Biochemist: The binder, an antibody Fv, covers a helical surface of a hemerythrin-like domain-containing protein from Azospirillum thermophilum, where hydrophobic side chains and histidines lie between charged patches.

The target is MDDKCGVSELDGEHRELLTLHNDLVHALLGRASLDLERAFLDTVHHSAALHFRTEGRLIRRTAYARAGEHLADHRRFLAGVLRLRAQATDGPSLCDAALMLRCWLVEHFQEDRDLLDWLRRQARDCL

The starting design is VH: QVQLQESGPGLVKPSETLSLTCTVSGYSYIPLQEWGWIRQPPGKGLEWIGSIFAGRRTFYNPSLKTRVTISVDTSKNQFSLKLSSVTAADTAVYYCARLKLVMLSGTDDFTYVLDIWGQGTMVTVSS VL: QSALTQPPSASGSPGQSVTISCTGTSSDGVNINGISWYQQHPGKAPKLMIYEVSKRPSGVPDRFSGSKSGNTASLTVSGLQAEDEADYYCSSLTDNNVIVFGGGTKLTVL

This is the structural model for those sequences.
Amino acid sequence: MDDKCGVSELDGEHRELLTLHNDLVHALLGRASLDLERAFLDTVHHSAALHFRTEGRLIRRTAYARAGEHLADHRRFLAGVLRLRAQATDGPSLCDAALMLRCWLVEHFQEDRDLLDWLRRQARDCL
Amino acid sequence: QVQLQESGPGLVKPSETLSLTCTVSGYSYIPLQEWGWIRQPPGKGLEWIGSIFAGRRTFYNPSLKTRVTISVDTSKNQFSLKLSSVTAADTAVYYCARLKLVMLSGTDDFTYVLDIWGQGTMVTVSS
Amino acid sequence: QSALTQPPSASGSPGQSVTISCTGTSSDGVNINGISWYQQHPGKAPKLMIYEVSKRPSGVPDRFSGSKSGNTASLTVSGLQAEDEADYYCSSLTDNNVIVFGGGTKLTVL
Repeated sequence: MDDKCGVSELDGEHRELLTLHNDLVHALLGRASLDLERAFLDTVHHSAALHFRTEGRLIRRTAYARAGEHLADHRRFLAGVLRLRAQATDGPSLCDAALMLRCWLVEHFQEDRDLLDWLRRQARDCL
Repeated sequence: QVQLQESGPGLVKPSETLSLTCTVSGYSYIPLQEWGWIRQPPGKGLEWIGSIFAGRRTFYNPSLKTRVTISVDTSKNQFSLKLSSVTAADTAVYYCARLKLVMLSGTDDFTYVLDIWGQGTMVTVSS
Repeated sequence: QSALTQPPSASGSPGQSVTISCTGTSSDGVNINGISWYQQHPGKAPKLMIYEVSKRPSGVPDRFSGSKSGNTASLTVSGLQAEDEADYYCSSLTDNNVIVFGGGTKLTVL
């Protein structure tokens, strides 16, 4: 059921995002080079972009009622990460970026609870 | 400066597995970027084979998907292509490349560009 | 059959301008706004010349320019020089995360 409605795919992408963010935090705590720490941030941005493309497809296919609001949040998230990346010029600014990014990920996952429930209801209705 | 070099056997027998390795040199950290394989049959155009993101997430050309495996070896700073059950149609120059995510201005969508390429290696499938 | 269609050849005299087209279809999930262009000399790897329709990477001369109209992207090479003789490929990402290339255009400098 979850495999057919896309919930399993989104759950996998959420785990990927959290894993990649934890890798960024680990690199910062281990005092990795600035270049490597920036690369971890770029990887989280990349994973978020992929995840939002998956959500966008599912939102359009099912005519999710809160689509406009949800897609606008995606745009703000991605633009925000790019701004944090541009400001990430030293260890303190990278730490700030990681903290802000964690907050935004948690907020997104909370908003996704409604989308996931919607997708499950759509799959039951189609059976 | 990031540089890519393909290596592997230049001759592969039909029905066997084509196996290539791309060695990355420079300051990039392999699991934090996206890497791809492209091929070009003699006298013909370019065909994307597949890519790997974050050392674990793969994207494959649907025409090859059942035969392709792309993987990363972080300890050797390499990524690899395996293409099973080869035929003469798999004879081509094989390139490895780095993919760069490019956000499309004014949107929440993106594309990939291949900004760094290896020199290419010829693989012939013949008895 | 590629989701991106290019003419097989183009030609021009030194100093002239040549335009190479690349036409996609929305039914194949091609976003024309994400078109990139690659130059390939014989026996060499491709080189990125243009991305996001009209942007040039560092080191690419400004005589290479890109544009779009509808579902067609165009690469224009102005001030044509002998070293511009090469194969040119357009590329894009489909909405199913497939990277596609056009069939290629052989540019001949007369």

Structural biologist: Numbering runs sequentially along each chain. All structures and outcomes here are model predictions, untested by experiment.

Biochemist: How would you classify predicted binding with F to Q at heavy position 53 and R to D at 56?

Structural biologist: Greatly decreased. Heavy F53 lies against target T43, H46, S47 and L50, whereas glutamine keeps only H46, probably covering this patch poorly. Heavy D56 loses arginine's faint contact with target T19 and L20.

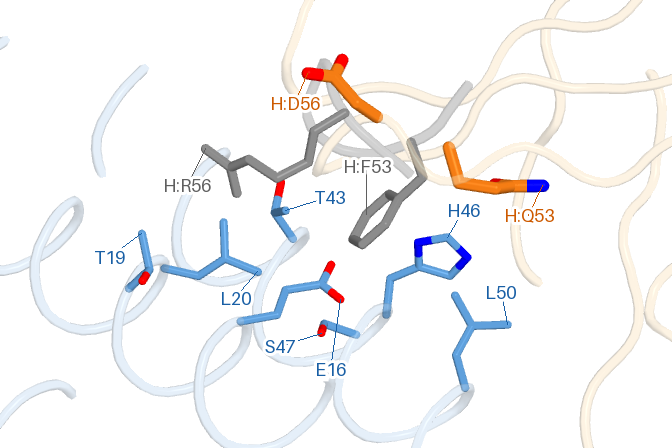
Heavy F to Q at 53 and R to D at 56 near target T19, L20, H46 and L50, with old side chains gray, new ones orange and target residues blue. Only one of the repeated predictions is pictured each time, with dashes for its possible hydrogen bonds; the text counts only contacts that most of the models share.

Biochemist: Do F to A at heavy position 53 and F to R at 110 sacrifice predicted strength?

Structural biologist: Yes, severely. Both rings normally touch target L50, and heavy F110 also meets target A49 and R53. No reliable pose emerges, so lost hydrophobic packing is only a plausible explanation.

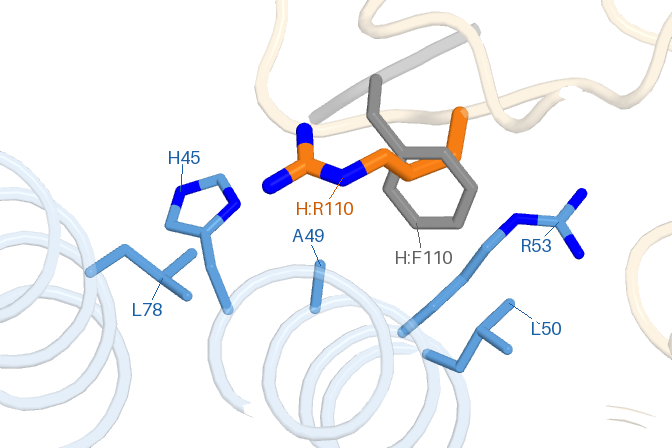
Heavy F to R at 110, with target A49, L50 and R53.

Biochemist: Do A to G at heavy position 54 and D to P at 108 strengthen predicted binding?

Structural biologist: No, it gets far weaker. In the parent, heavy A54 grazes target T43 and heavy D108 rests against target R75. Both mutations could alter loop shape, but the mutant's placement is uncertain.

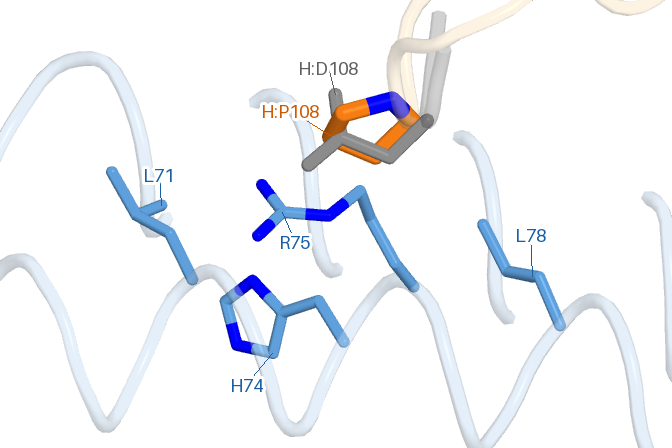
Heavy D to P at 108, with target H74 and R75.

Biochemist: Do D to E at heavy position 108 and Y to H at 112 raise, lower or preserve predicted binding?

Structural biologist: They lower it sharply. Glutamate lengthens the acid facing target R75, while histidine replaces a tyrosine that hydrogen-bonds to target H46. Without a trustworthy pose, the cause stays open.

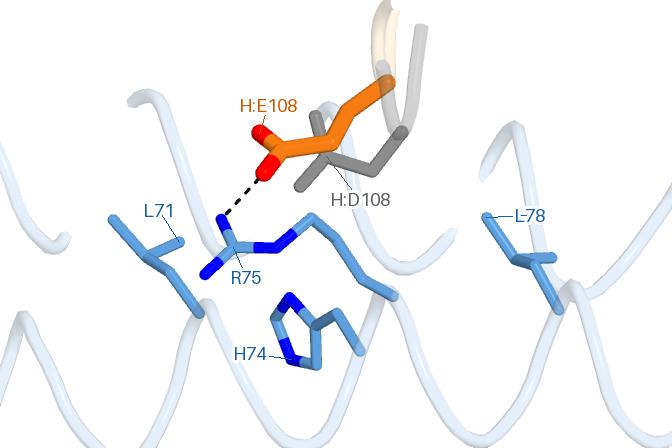
Heavy D to E at 108, with target H74 and R75.

Biochemist: How would you classify Y to F at heavy position 29 with T to E at 107?

Structural biologist: Predicted binding increases, and this becomes the parent. Without the hydroxyl, the ring keeps target L36 and adds D35, while heavy F53 gains target E16. Heavy 107 has no stable contact either way, but neither mutation can take sole credit.

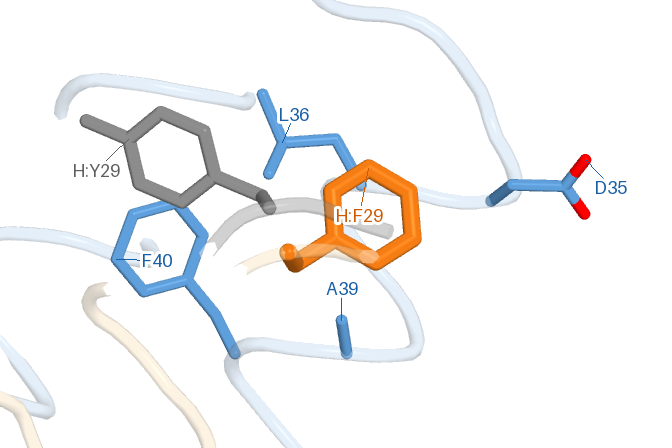
Heavy Y to F at 29, with target D35 and L36.

Biochemist: Do R to W at heavy position 57 and Y to N at 112 cost any strength?

Structural biologist: Yes, a great deal in the prediction, which gives no dependable pose. Tryptophan cannot reproduce arginine's salt bridges to target E13 and E16, and asparagine offers target H46 no ring.

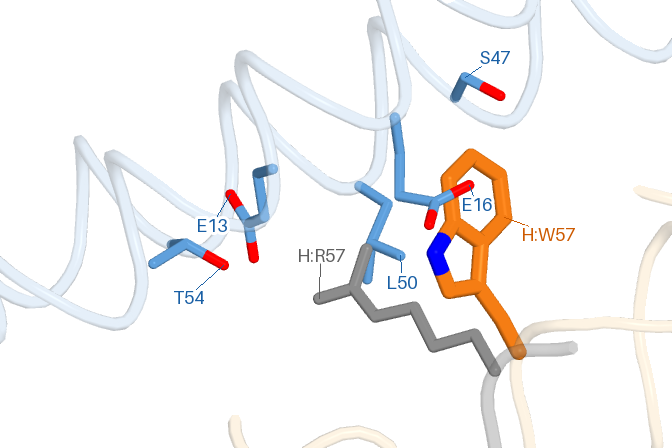
Heavy R to W at 57, with target E13 and E16.

Biochemist: Do F to L at heavy position 29 and Y to L at 112 strengthen modelled binding?

Structural biologist: No, it stays about the same, so we keep the parent. Heavy L29 leaves target D35 and L36, and heavy L112 only brushes target H46. Heavy L32 loses its contacts too, but heavy I30 and P31 take over target L36, A39 and F40, perhaps compensating.

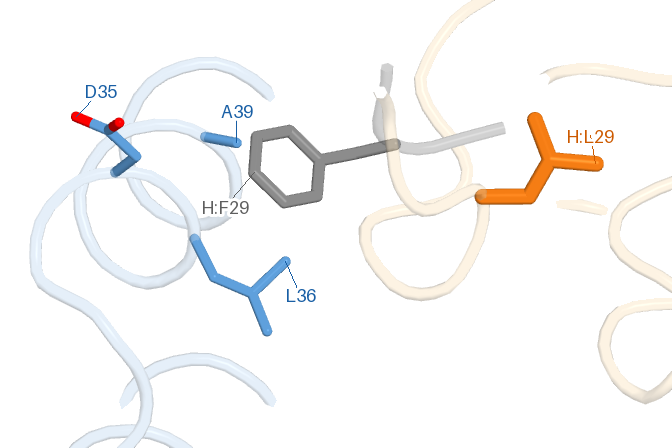
Heavy F to L at 29, with target D35 and L36.

Biochemist: Which way does predicted binding move with A to P at heavy position 54 and D to E at 108?

Structural biologist: Far down. In this parent, heavy A54 skims target L20 and T43, and heavy D108 forms a salt bridge with target R75. Proline or the longer acid might disturb that fit, but the pose is too uncertain to tell.

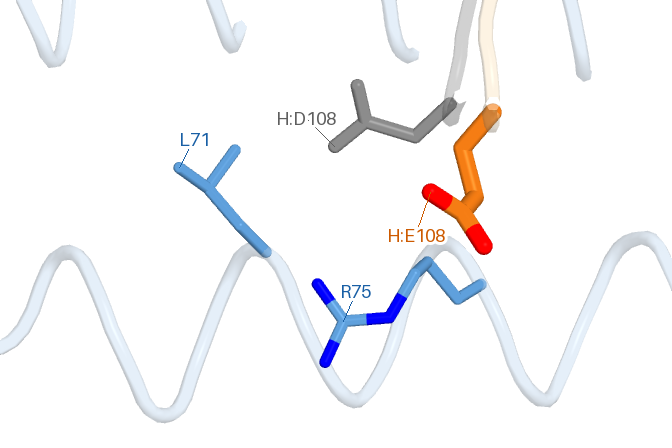
Heavy D to E at 108, with target L71 and R75.

Biochemist: How would you classify D to P at heavy position 108 with D to E at light position 95?

Structural biologist: Predicted binding is much decreased. Proline still touches target R75 but loses the salt bridge. Light 95 goes from marginal contact to backbone hydrogen bonds with target R53 and R57 and salt bridges with R60 and R61, apparently without making up the loss.

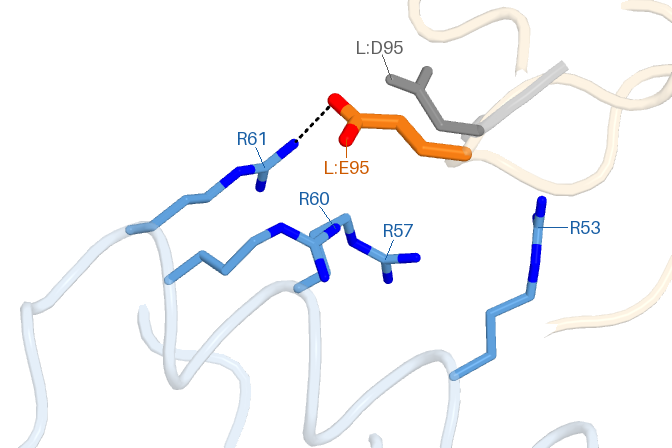
Light D to E at 95, with target R53, R57, R60 and R61.

Biochemist: Do D to E at heavy position 109 and N to V at light position 97 sacrifice modelled strength?

Structural biologist: Yes, it falls. Heavy E109 retains the salt bridge to target R53, but valine trades a hydrogen bond with that arginine for contact with target L50. Heavy D108 also loses its bridge to target R75, which may contribute.

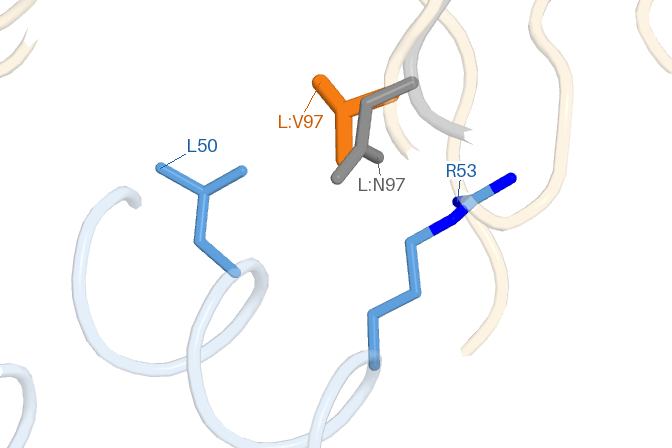
Light N to V at 97, with target L50 and R53.

Biochemist: Do F to T at heavy position 53 and Y to H at 112 tighten predicted binding?

Structural biologist: No, it weakens greatly. Threonine scarcely reaches target E16 and L50, and histidine loses hold of target H46. As with glutamine and alanine, heavy 53 seems to miss its broad ring, though it never changes alone.

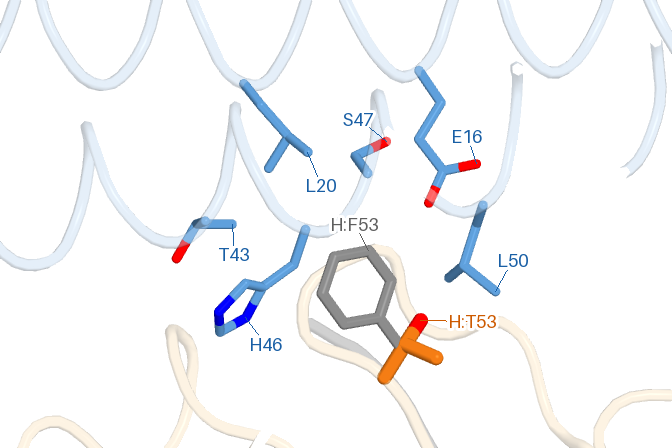
Heavy F to T at 53, with target E16, H46 and L50.

Biochemist: Do E to M at heavy position 34 and L to F at 101 raise, lower or preserve predicted binding?

Structural biologist: They raise it, giving a new parent. Methionine gives up a hydrogen bond to target H46 but stays against it. Phenylalanine extends leucine's contact with H46 to target H45 and A49, and heavy F53 gains target L20. Fuller nonpolar packing may explain the pair's advantage.

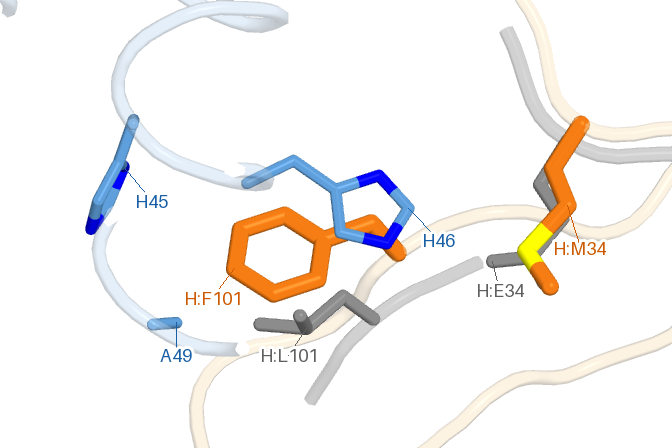
Heavy L to F at 101 and E to M at 34, with target H45, H46 and A49.

Biochemist: How would you classify F to L at heavy position 110 with N to E at light position 97?

Structural biologist: Predicted binding is essentially unchanged, and the parent stays. Leucine keeps the packing against target A49, L50 and R53 but loses a backbone hydrogen bond to R53. Glutamate exchanges its predecessor's hydrogen bond for salt bridges to target R53 and R57.

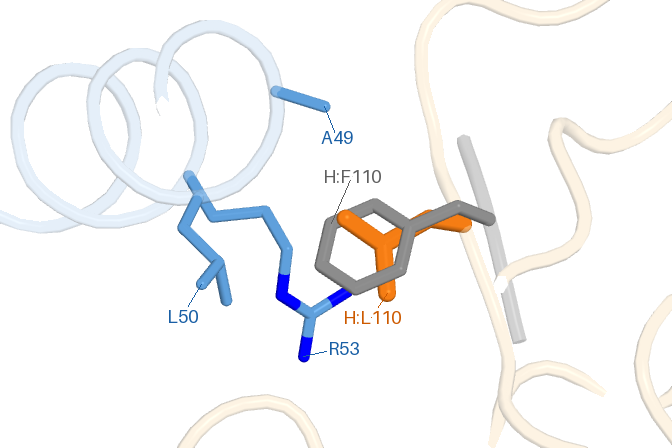
Heavy F to L at 110, with target A49, L50 and R53.

Biochemist: Do L to N at light position 93 and T to W at 94 give up any strength?

Structural biologist: No, predicted strength holds, without displacing the parent. Asparagine hydrogen-bonds to target R53, which leucine hardly touches. Light 94 keeps its backbone bond to that arginine, perhaps explaining why tryptophan is tolerated.

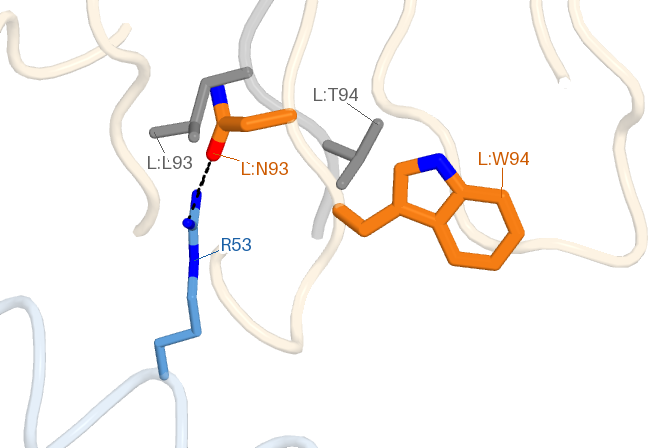
Light T to W at 94 and L to N at 93, with target R53.

Biochemist: Do F to V at heavy position 59 and F to T at 101 strengthen computed binding?

Structural biologist: No, it drops steeply. Valine loses target L50, threonine keeps H46 but loses H45 and A49, and heavy M34 also leaves target H46. The smaller side chains probably leave the centre underfilled.

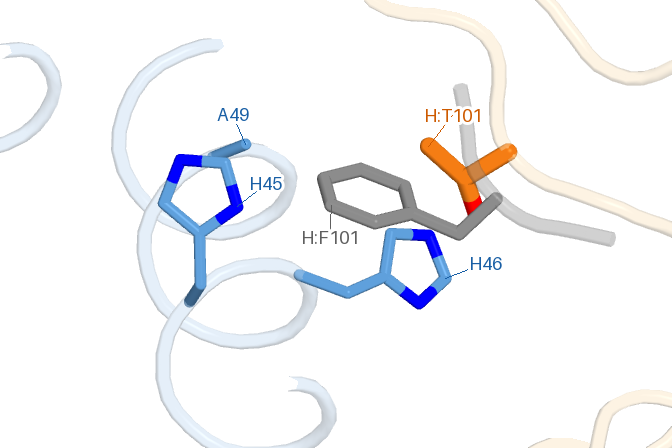
Heavy F to T at 101, with target H45, H46 and A49.

Biochemist: What happens to predicted binding with L to T at heavy position 32 and F to L at 110?

Structural biologist: It is roughly preserved, so the parent remains. Threonine retains target A39 and F40 and the backbone bond to T43. Heavy L110 again keeps phenylalanine's packing without its backbone bond, suggesting that aromaticity is dispensable there.

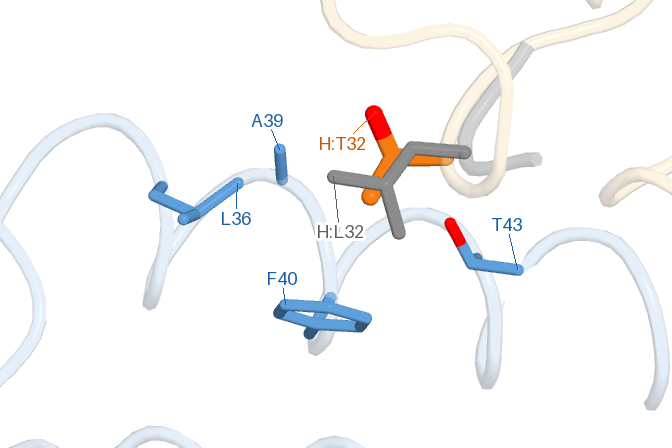
Heavy L to T at 32, with target A39, F40 and T43.

Biochemist: Which design is best overall?

Structural biologist: The one with heavy Y to F at 29, E to M at 34, L to F at 101 and T to E at 107. It has a confidently modelled interface and far better predicted binding than the start.

Its sequence is VH: QVQLQESGPGLVKPSETLSLTCTVSGYSFIPLQMWGWIRQPPGKGLEWIGSIFAGRRTFYNPSLKTRVTISVDTSKNQFSLKLSSVTAADTAVYYCARLKFVMLSGEDDFTYVLDIWGQGTMVTVSS VL: QSALTQPPSASGSPGQSVTISCTGTSSDGVNINGISWYQQHPGKAPKLMIYEVSKRPSGVPDRFSGSKSGNTASLTVSGLQAEDEADYYCSSLTDNNVIVFGGGTKLTVL

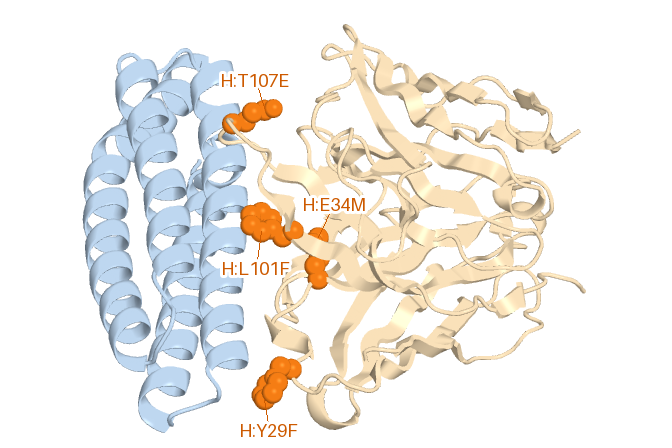
The final complex, with the target pale blue, the binder pale orange and side chains differing from the start as orange spheres.

Biochemist: What does this target want from a binder?

Structural biologist: The predictions favor large hydrophobic side chains over target H45, H46, A49 and L50: phenylalanine at heavy 53, 59 and 101, methionine at 34, and phenylalanine or leucine at 110. Around them, they favor complementary charges, with heavy R57 facing target E13 and E16, heavy D108 facing target R75, and heavy D109 and a polar light 97 facing target R53. Heavy 29 and 32 and light 93 and 94 appear more forgiving.

Mutations always come in pairs here, so individual effects remain inferences. Still, the predictions argue against shrinking the rings at heavy 53, 59 and 101, replacing heavy A54 or D108, putting histidine or asparagine at heavy 112, or counting on extra light-chain salt bridges to improve binding.